User: How does a small binder grip a site where a strand's backbone, greasy side chains and a polar helix lie side by side? The target is a DUF3303 domain-containing protein from a Chloroflexota bacterium.

Target: MLNLVFRYQNETQANAEFKRQVEYLKEGPGIEVVRAEWRNADDGLWGFAVQGTGSEGNTVCGFAGVRGNTLTILVVDGPPDPSVEELFGALVERTLQ

Starting 63-residue minibinder: MVEVPAQIDENRSITAEAELDDGEGLYDAEIVYVDEAKGKTETVNAYEITLNQFIAILKKLAQ

Predicted complex (target, then binder):
């Protein structure tokens, strides 16, 4: 599991990387996307979440979120078990707050 | 600038910094991996890498 926070000098740089991350999540090699959705928070956070299956049958989840000059990246990779998606969902909800 | 302190397990940790290089989505990064059980410290310097490449290095080290 990775939970990364990136701070940029300005919102333009943060938004530019966010857009690249969204495109990567939509078309990431080696991942069969099962679910992809935009997630937003009232305070102006924009987020994109993907859940899918890796090339070895593993569960792979990814999230990119941007707020102001801050970009958050979540990556969860685990066995094909519902608990992996539940952990990812909890981490995304925590980020949205 | 990005700082990533991560404890992988009780003996292994990663500390990383990355700086955006000139707005093309490329970063210069220094990543330090420590395995205290083996007494191993490894430093990786990467130049002009994408954020996805940076994340991939972190994932490989955290195995």
């Amino acid at each position: 599991m990775l939970n990364l926070v990136f701070r940029y000098q300005n919102e333009t740089q943060a938004n530019a990387e966010f857009k690249r991350q969204v495109e990567y999540l939509k078309e990431g090699p080696g991942i069969e996307v099962v679910r992809a959705e935009w997630r937003n928070a009232d305070d102006g956070l924009w987020g994109f979440a993907v859940q899918g299956t890796g090339s070895e049958g593993n569960t792979v989840c990814g999230f990119a979120g941007v707020r102001g000059n801050t970009l958050t990246i979540l990556v969860v990779d685990g066995p094909p078990d519902p608990s992996v998606e539940e952990l990812f969902g909890a981490l995304v909800e925590r980020t949205l707050q | 600038m990005v700082e990533v302190p991560a404890q992988i397990d009780e003996n292994r940790s990663i500390t990383a910094e990355a700086e955006l290089d000139d707005g093309e989505g490329l970063y210069d990064a220094e990543i330090v991996y420590v395995d205290e059980a083996k007494g191993k410290t490894e430093t990786v310097n990467a130049y002009e890498i994408t954020l996805n490449q940076f994340i991939a290095i972190l994932k490989k080290l955290a195995q």

Reply: It has to satisfy polar groups while covering nonpolar ones. Every structure and binding outcome here is computed, not measured. Each candidate mutates the parent, the best binder so far.

User: Binder L20 rests against target Y8 and Q13. Would L20->F be worth keeping?

Reply: Yes, predicted binding improves greatly, making this the parent. The ring also reaches target E17, probably filling the space better, and new backbone hydrogen bonds form with target R7 and Q9.

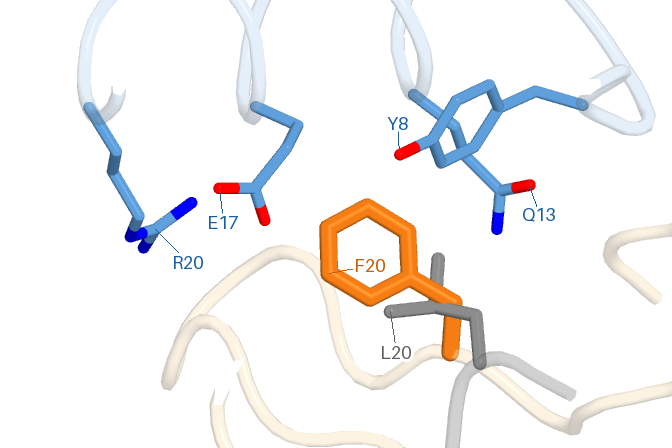
L20->F beside target Y8, Q13, E17 and R20, with the old side chain gray, the new orange and the target blue. Dashes in these pictures mark polar contacts in a single prediction; the text counts only contacts that most of the models share.

User: Binder E24 grazes target R20. Would E24->G make the complex more or less stable?

Reply: Much less stable, in the model. Glycine makes no lasting contact, and both new backbone bonds disappear. A floppier loop may be responsible.

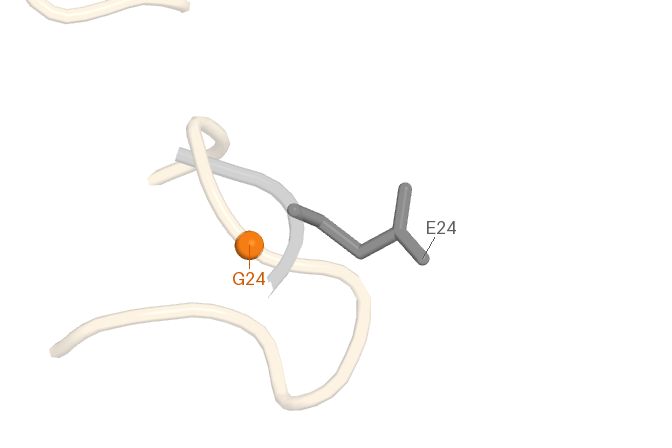
E24->G, with the old binder laid onto the new pose.

User: Binder E3 pairs with target R7's backbone, and I55 contacts target L4, F6 and I73. What is expected of E3->F/I55->W?

Reply: Binding is likely far weaker, with no reliable pose. Tryptophan may be too bulky, but either mutation could be at fault.

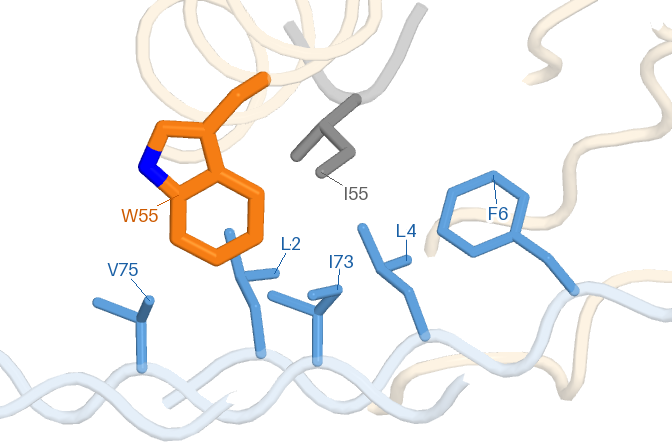
I55->W among target L2, L4, F6, I73 and V75.

User: Binder P5 skims target V5 and R7, while N52 hydrogen-bonds to target Q21 and leans on Y24. Should P5->E/N52->Q be avoided?

Reply: No, it greatly boosts predicted binding and becomes the parent. E5 bonds to target V5's backbone and forms a salt bridge with R7, while Q52 keeps asparagine's contacts. Replacing proline supplies a backbone NH, which plausibly helps strand pairing, though neither mutation is tested alone.

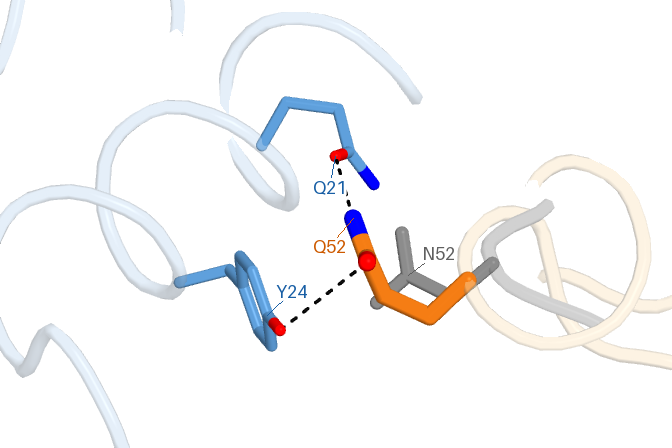
N52->Q beside target Q21 and Y24.

User: Binder E24 lies near target R20, and L51 sits against target F6 and E17. Is E24->D/L51->P worth adopting?

Reply: No, predicted binding falls sharply and no convincing pose emerges. Proline may disturb the binder's helix, although aspartate could contribute.

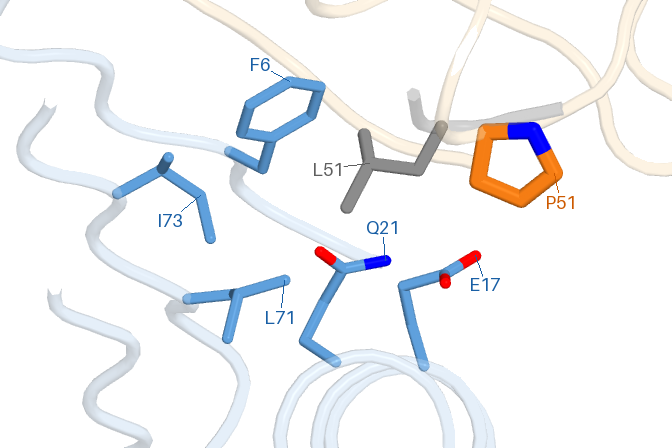
L51->P laid onto the parent's pose, near target F6, E17, Q21 and I73.

User: Binder M1 makes a backbone hydrogen bond to target Q9, and A6 brushes target L2, N3 and L4. How would M1->S/A6->S affect stability?

Reply: The complex is predicted to be more stable, so this is the new parent. S1 makes only glancing contacts, but S6 hydrogen-bonds to target N3's backbone and meets L4. That may outweigh the packing lost by binder Y27 and I55.

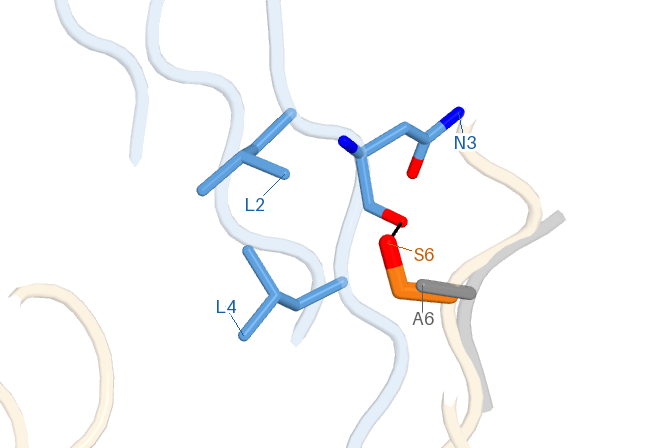
A6->S beside target L2, N3 and L4.

User: Binder D22 touches target Q13 and bonds through its backbone to R20. Binder L51 contacts target F6, E17, Q21 and I73. What is the outlook for D22->I/L51->R?

Reply: Binding is likely much impaired. The pose shifts and I22 loses its hold. R51 forms a salt bridge with target E17 but sits near positive R20, so repulsion and lost loop contacts may both count.

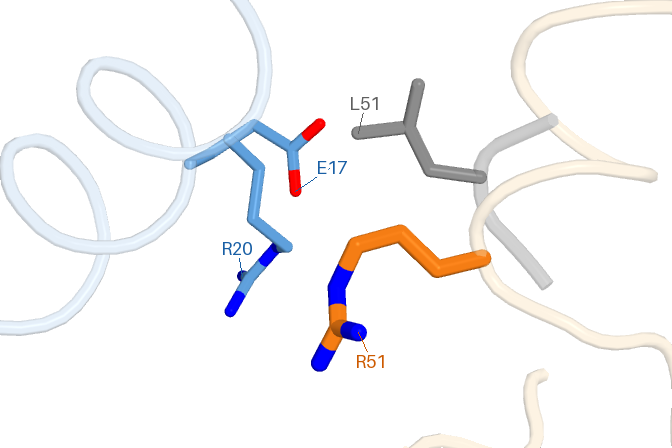
L51->R near target E17 and R20, with the old binder laid onto the new pose.

User: Binder Q7 scarcely reaches target N3. Should Q7->R be avoided?

Reply: Not necessarily; it is predicted to be neutral, and the parent stays. Arginine is just as peripheral.

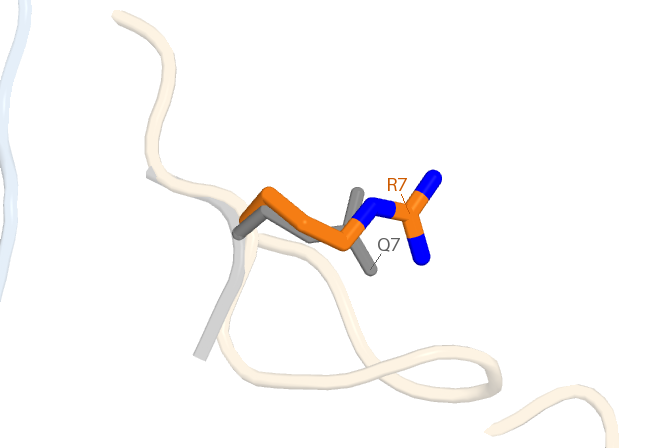
Q7->R, with no target residue close enough to draw.

User: Would L51->E, replacing the leucine against target F6, E17, Q21 and I73, be worth keeping?

Reply: No, predicted binding declines steeply, leaving no dependable pose. A carboxylate probably fits badly between nonpolar side chains and the target's negative E17.

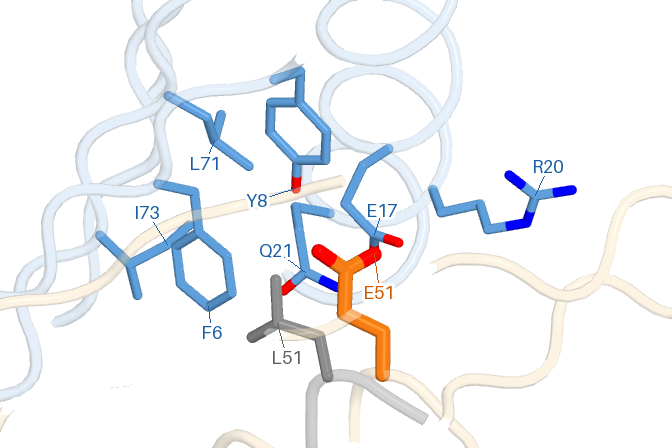
L51->E laid onto the parent's pose, near target F6, E17, R20 and I73.

User: Binder V2 covers target F6 and Y8, and E3 pairs with target R7. Would V2->E/E3->L stabilize or destabilize the complex?

Reply: The model makes it far less stable. Both new residues barely engage, and binder E5 loses its backbone bond and salt bridge. Putting charge against aromatic rings may loosen the whole strand.

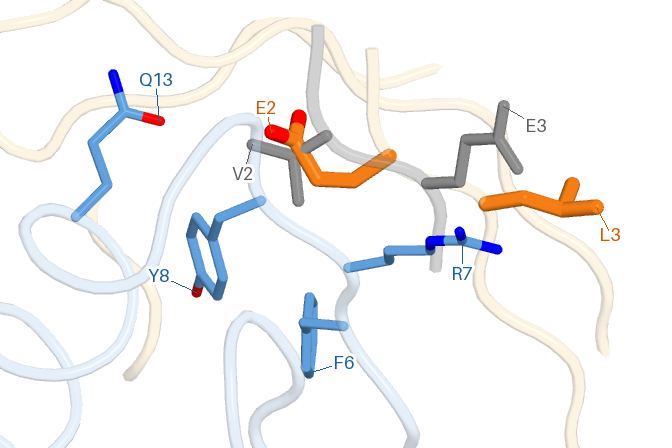
V2->E/E3->L near target F6, R7, Y8 and Q13.

User: Binder S1 grazes target R7 and Q9, while D22 meets target Q13 and R20. What is expected of S1->A/D22->R?

Reply: Likely much weaker binding. A1 gains a backbone bond to target Q9, but R22 hardly touches R20, and binder G23 loses its bond to that arginine. Like charges may push the loop away.

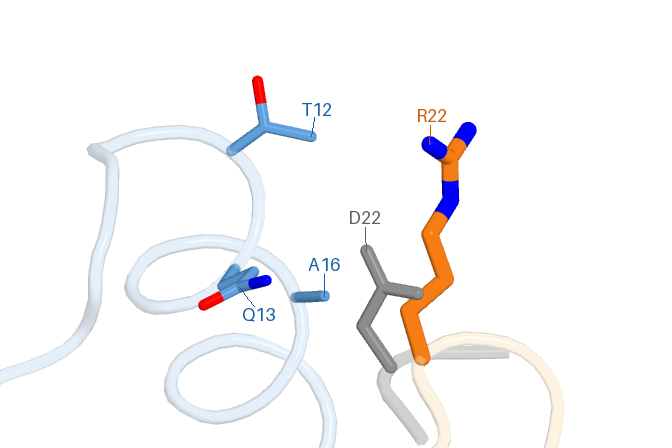
D22->R near target T12, Q13 and A16.

User: Binder Y27 hydrogen-bonds to target Y8 and E17, and I55 now only brushes target L2, L4, I73 and V75. Should Y27->L/I55->L be avoided?

Reply: Yes, predicted binding drops heavily, without a trustworthy pose. Leucine cannot replace tyrosine's hydrogen bonds, a plausible cause that isn't separated from the change at 55.

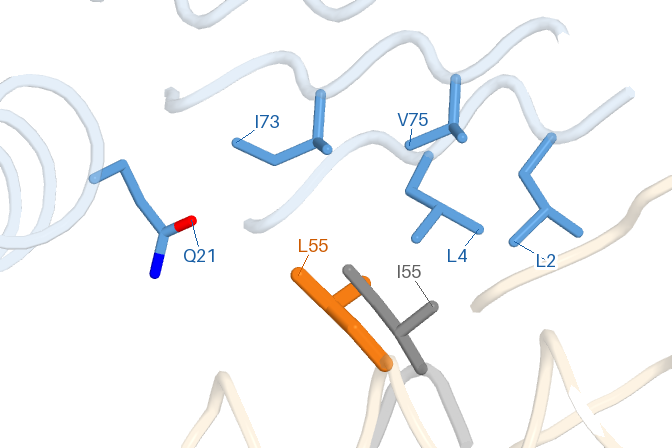
I55->L among target L2, L4, Q21, I73 and V75.

User: Binder E5 holds target V5 and R7, and F20 lies against target Y8, Q13 and E17. Is E5->T/F20->L worth adopting?

Reply: Not especially; predicted binding barely changes, so the parent stands. T5 keeps the backbone bond without the salt bridge, and L20 now reaches all three partners. Phenylalanine's earlier advantage may depend on context, or threonine may compensate.

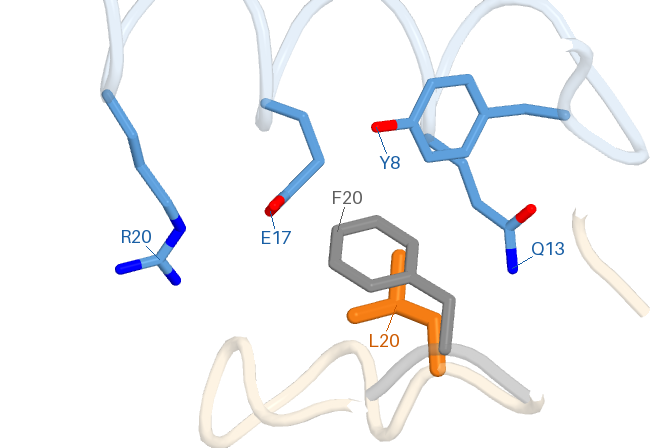
F20->L beside target Y8, Q13, E17 and R20.

User: With binder S1 skimming target R7 and Q9, and F20 on target Y8, Q13 and E17, would S1->Y/F20->Y raise or lower stability?

Reply: It lowers predicted stability. Yet Y1 pairs with target Q9, and Y20 adds hydrogen bonds to target E17 and R20. These contacts don't explain the decline.

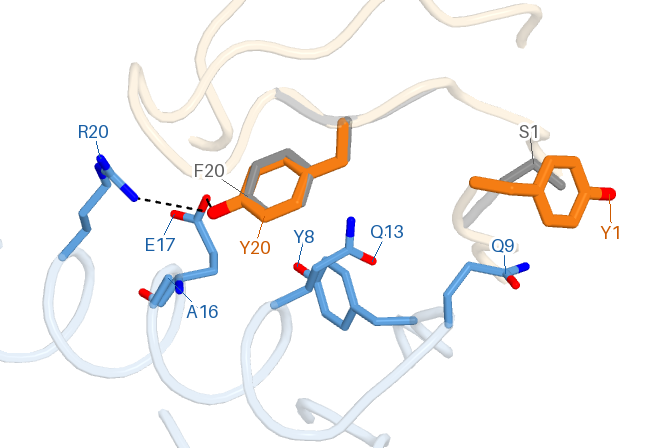
S1->Y/F20->Y near target Y8, Q9, Q13, E17 and R20.

User: Binder E24 borders target R20, and L51 touches target F6, E17, Q21 and I73. How should E24->G/L51->F fare?

Reply: Binding is likely impaired. F51 misses target I73, and binder Y27 loses its bond to target Y8. Glycine was already unfavorable alone, so the ring may not be to blame.

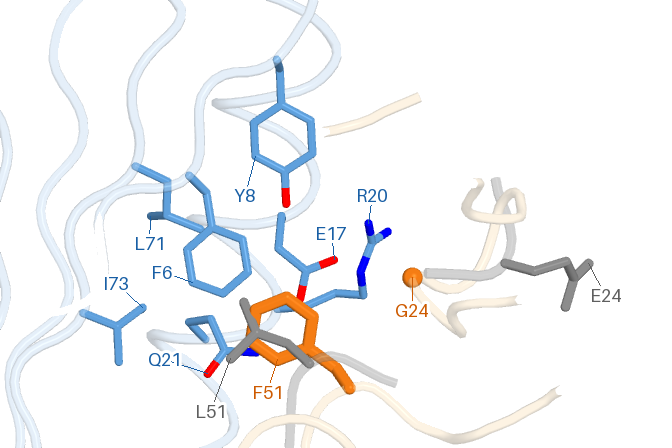
E24->G/L51->F near target F6, E17, R20, Q21 and I73.

User: Binder V4 rests on target F6, and I55 lightly meets target L2, L4, I73 and V75. Should V4->L/I55->F be avoided?

Reply: Yes, predicted binding drops a long way. Both new residues contact target L4 and F6, and F55 also packs against L2 and I73, but binder E5 and S6 lose their polar bonds. The added bulk may pry the strands apart.

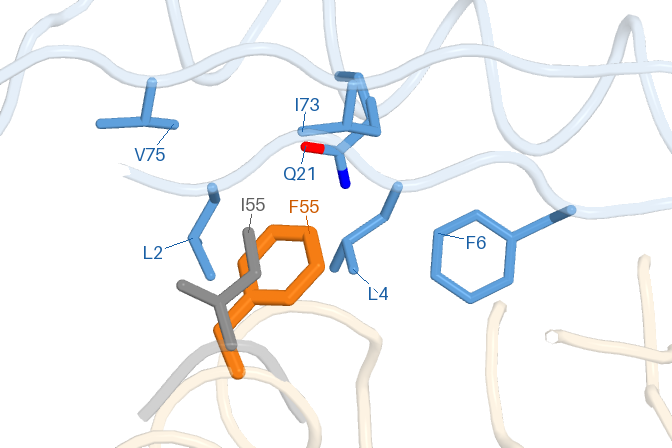
I55->F among target L2, L4, F6, I73 and V75.

User: Would E24->Q/L51->G be worth keeping, given E24's slight contact with target R20 and L51's packing against F6, E17, Q21 and I73?

Reply: Not especially; predicted binding is about the same, and the parent remains. Q24 still grazes target R20, and G51 barely touches anything. Binder I55 regains target L4 and I73, perhaps compensating, so leucine at 51 seems dispensable here.

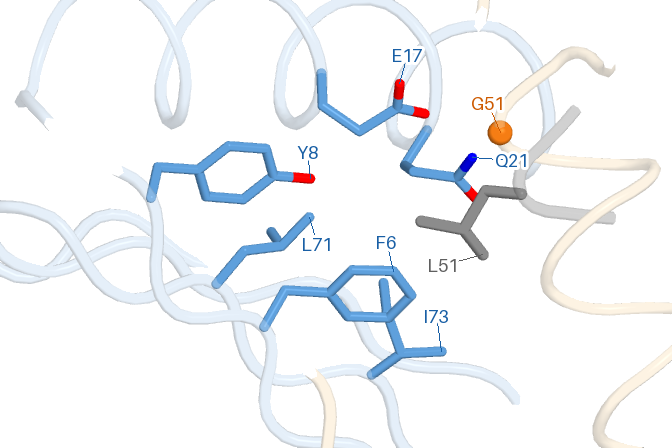
L51->G near target F6, E17, Q21 and I73.

User: Binder E5 bonds to target V5's backbone and forms a salt bridge with R7. Would E5->D change stability?

Reply: The complex is predicted to be about equally stable, so E5 stays. The shorter acid preserves both interactions.

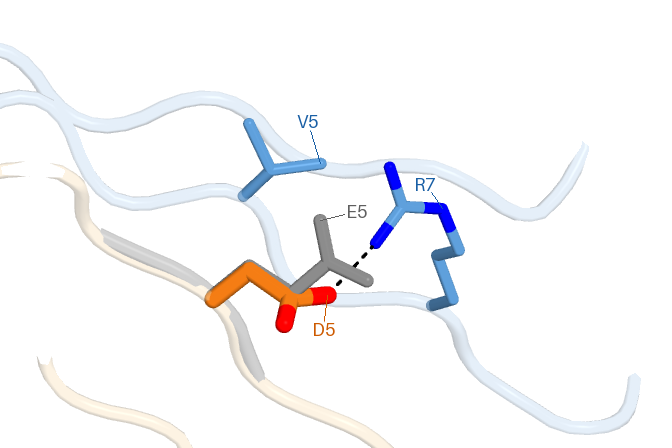
E5->D beside target V5 and R7.

User: Which design comes out best?

Reply: The one carrying M1->S/P5->E/A6->S/L20->F/N52->Q, with a confidently modelled interface and far better predicted binding than the start.

Its sequence: SVEVESQIDENRSITAEAEFDDGEGLYDAEIVYVDEAKGKTETVNAYEITLQQFIAILKKLAQ

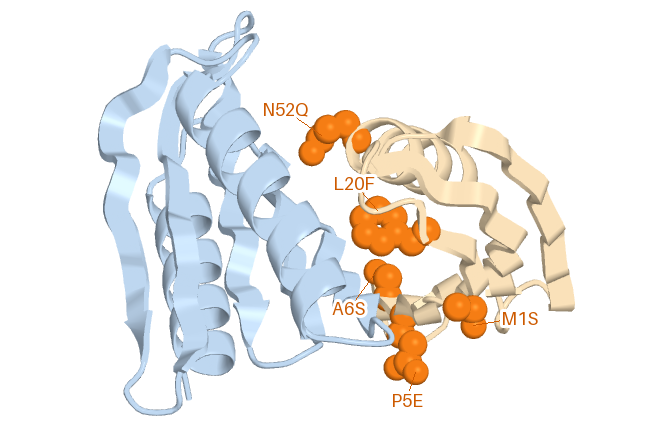
The final complex, with the target pale blue, the binder pale orange and mutated side chains as orange spheres.

User: What does this target want from a binder?

Reply: The predictions favor a strand that pairs with the target's, through binder positions 3 and 5 against target R7 and V5. Glutamate, aspartate and, in one combination, threonine all serve at 5. Valines at 2 and 4 cover target F6, and serine at 6 reaches target N3's backbone.

Along the target's helix, they favor phenylalanine or, in some contexts, leucine at binder position 20, tyrosine at 27 for target Y8 and E17, and an amide at 52 for target Q21 and Y24. Binder D22 and G23 hold target R20, while F54 and L58 cover target L4.

They disfavor glycine at 24 and glutamate at 51. On evidence from paired mutations only, they also argue against arginine or proline at 51, charge at 2, replacing D22 or Y27, and aromatic bulk at 55. Extra contacts alone do not ensure better predicted binding, especially when strand pairing is lost.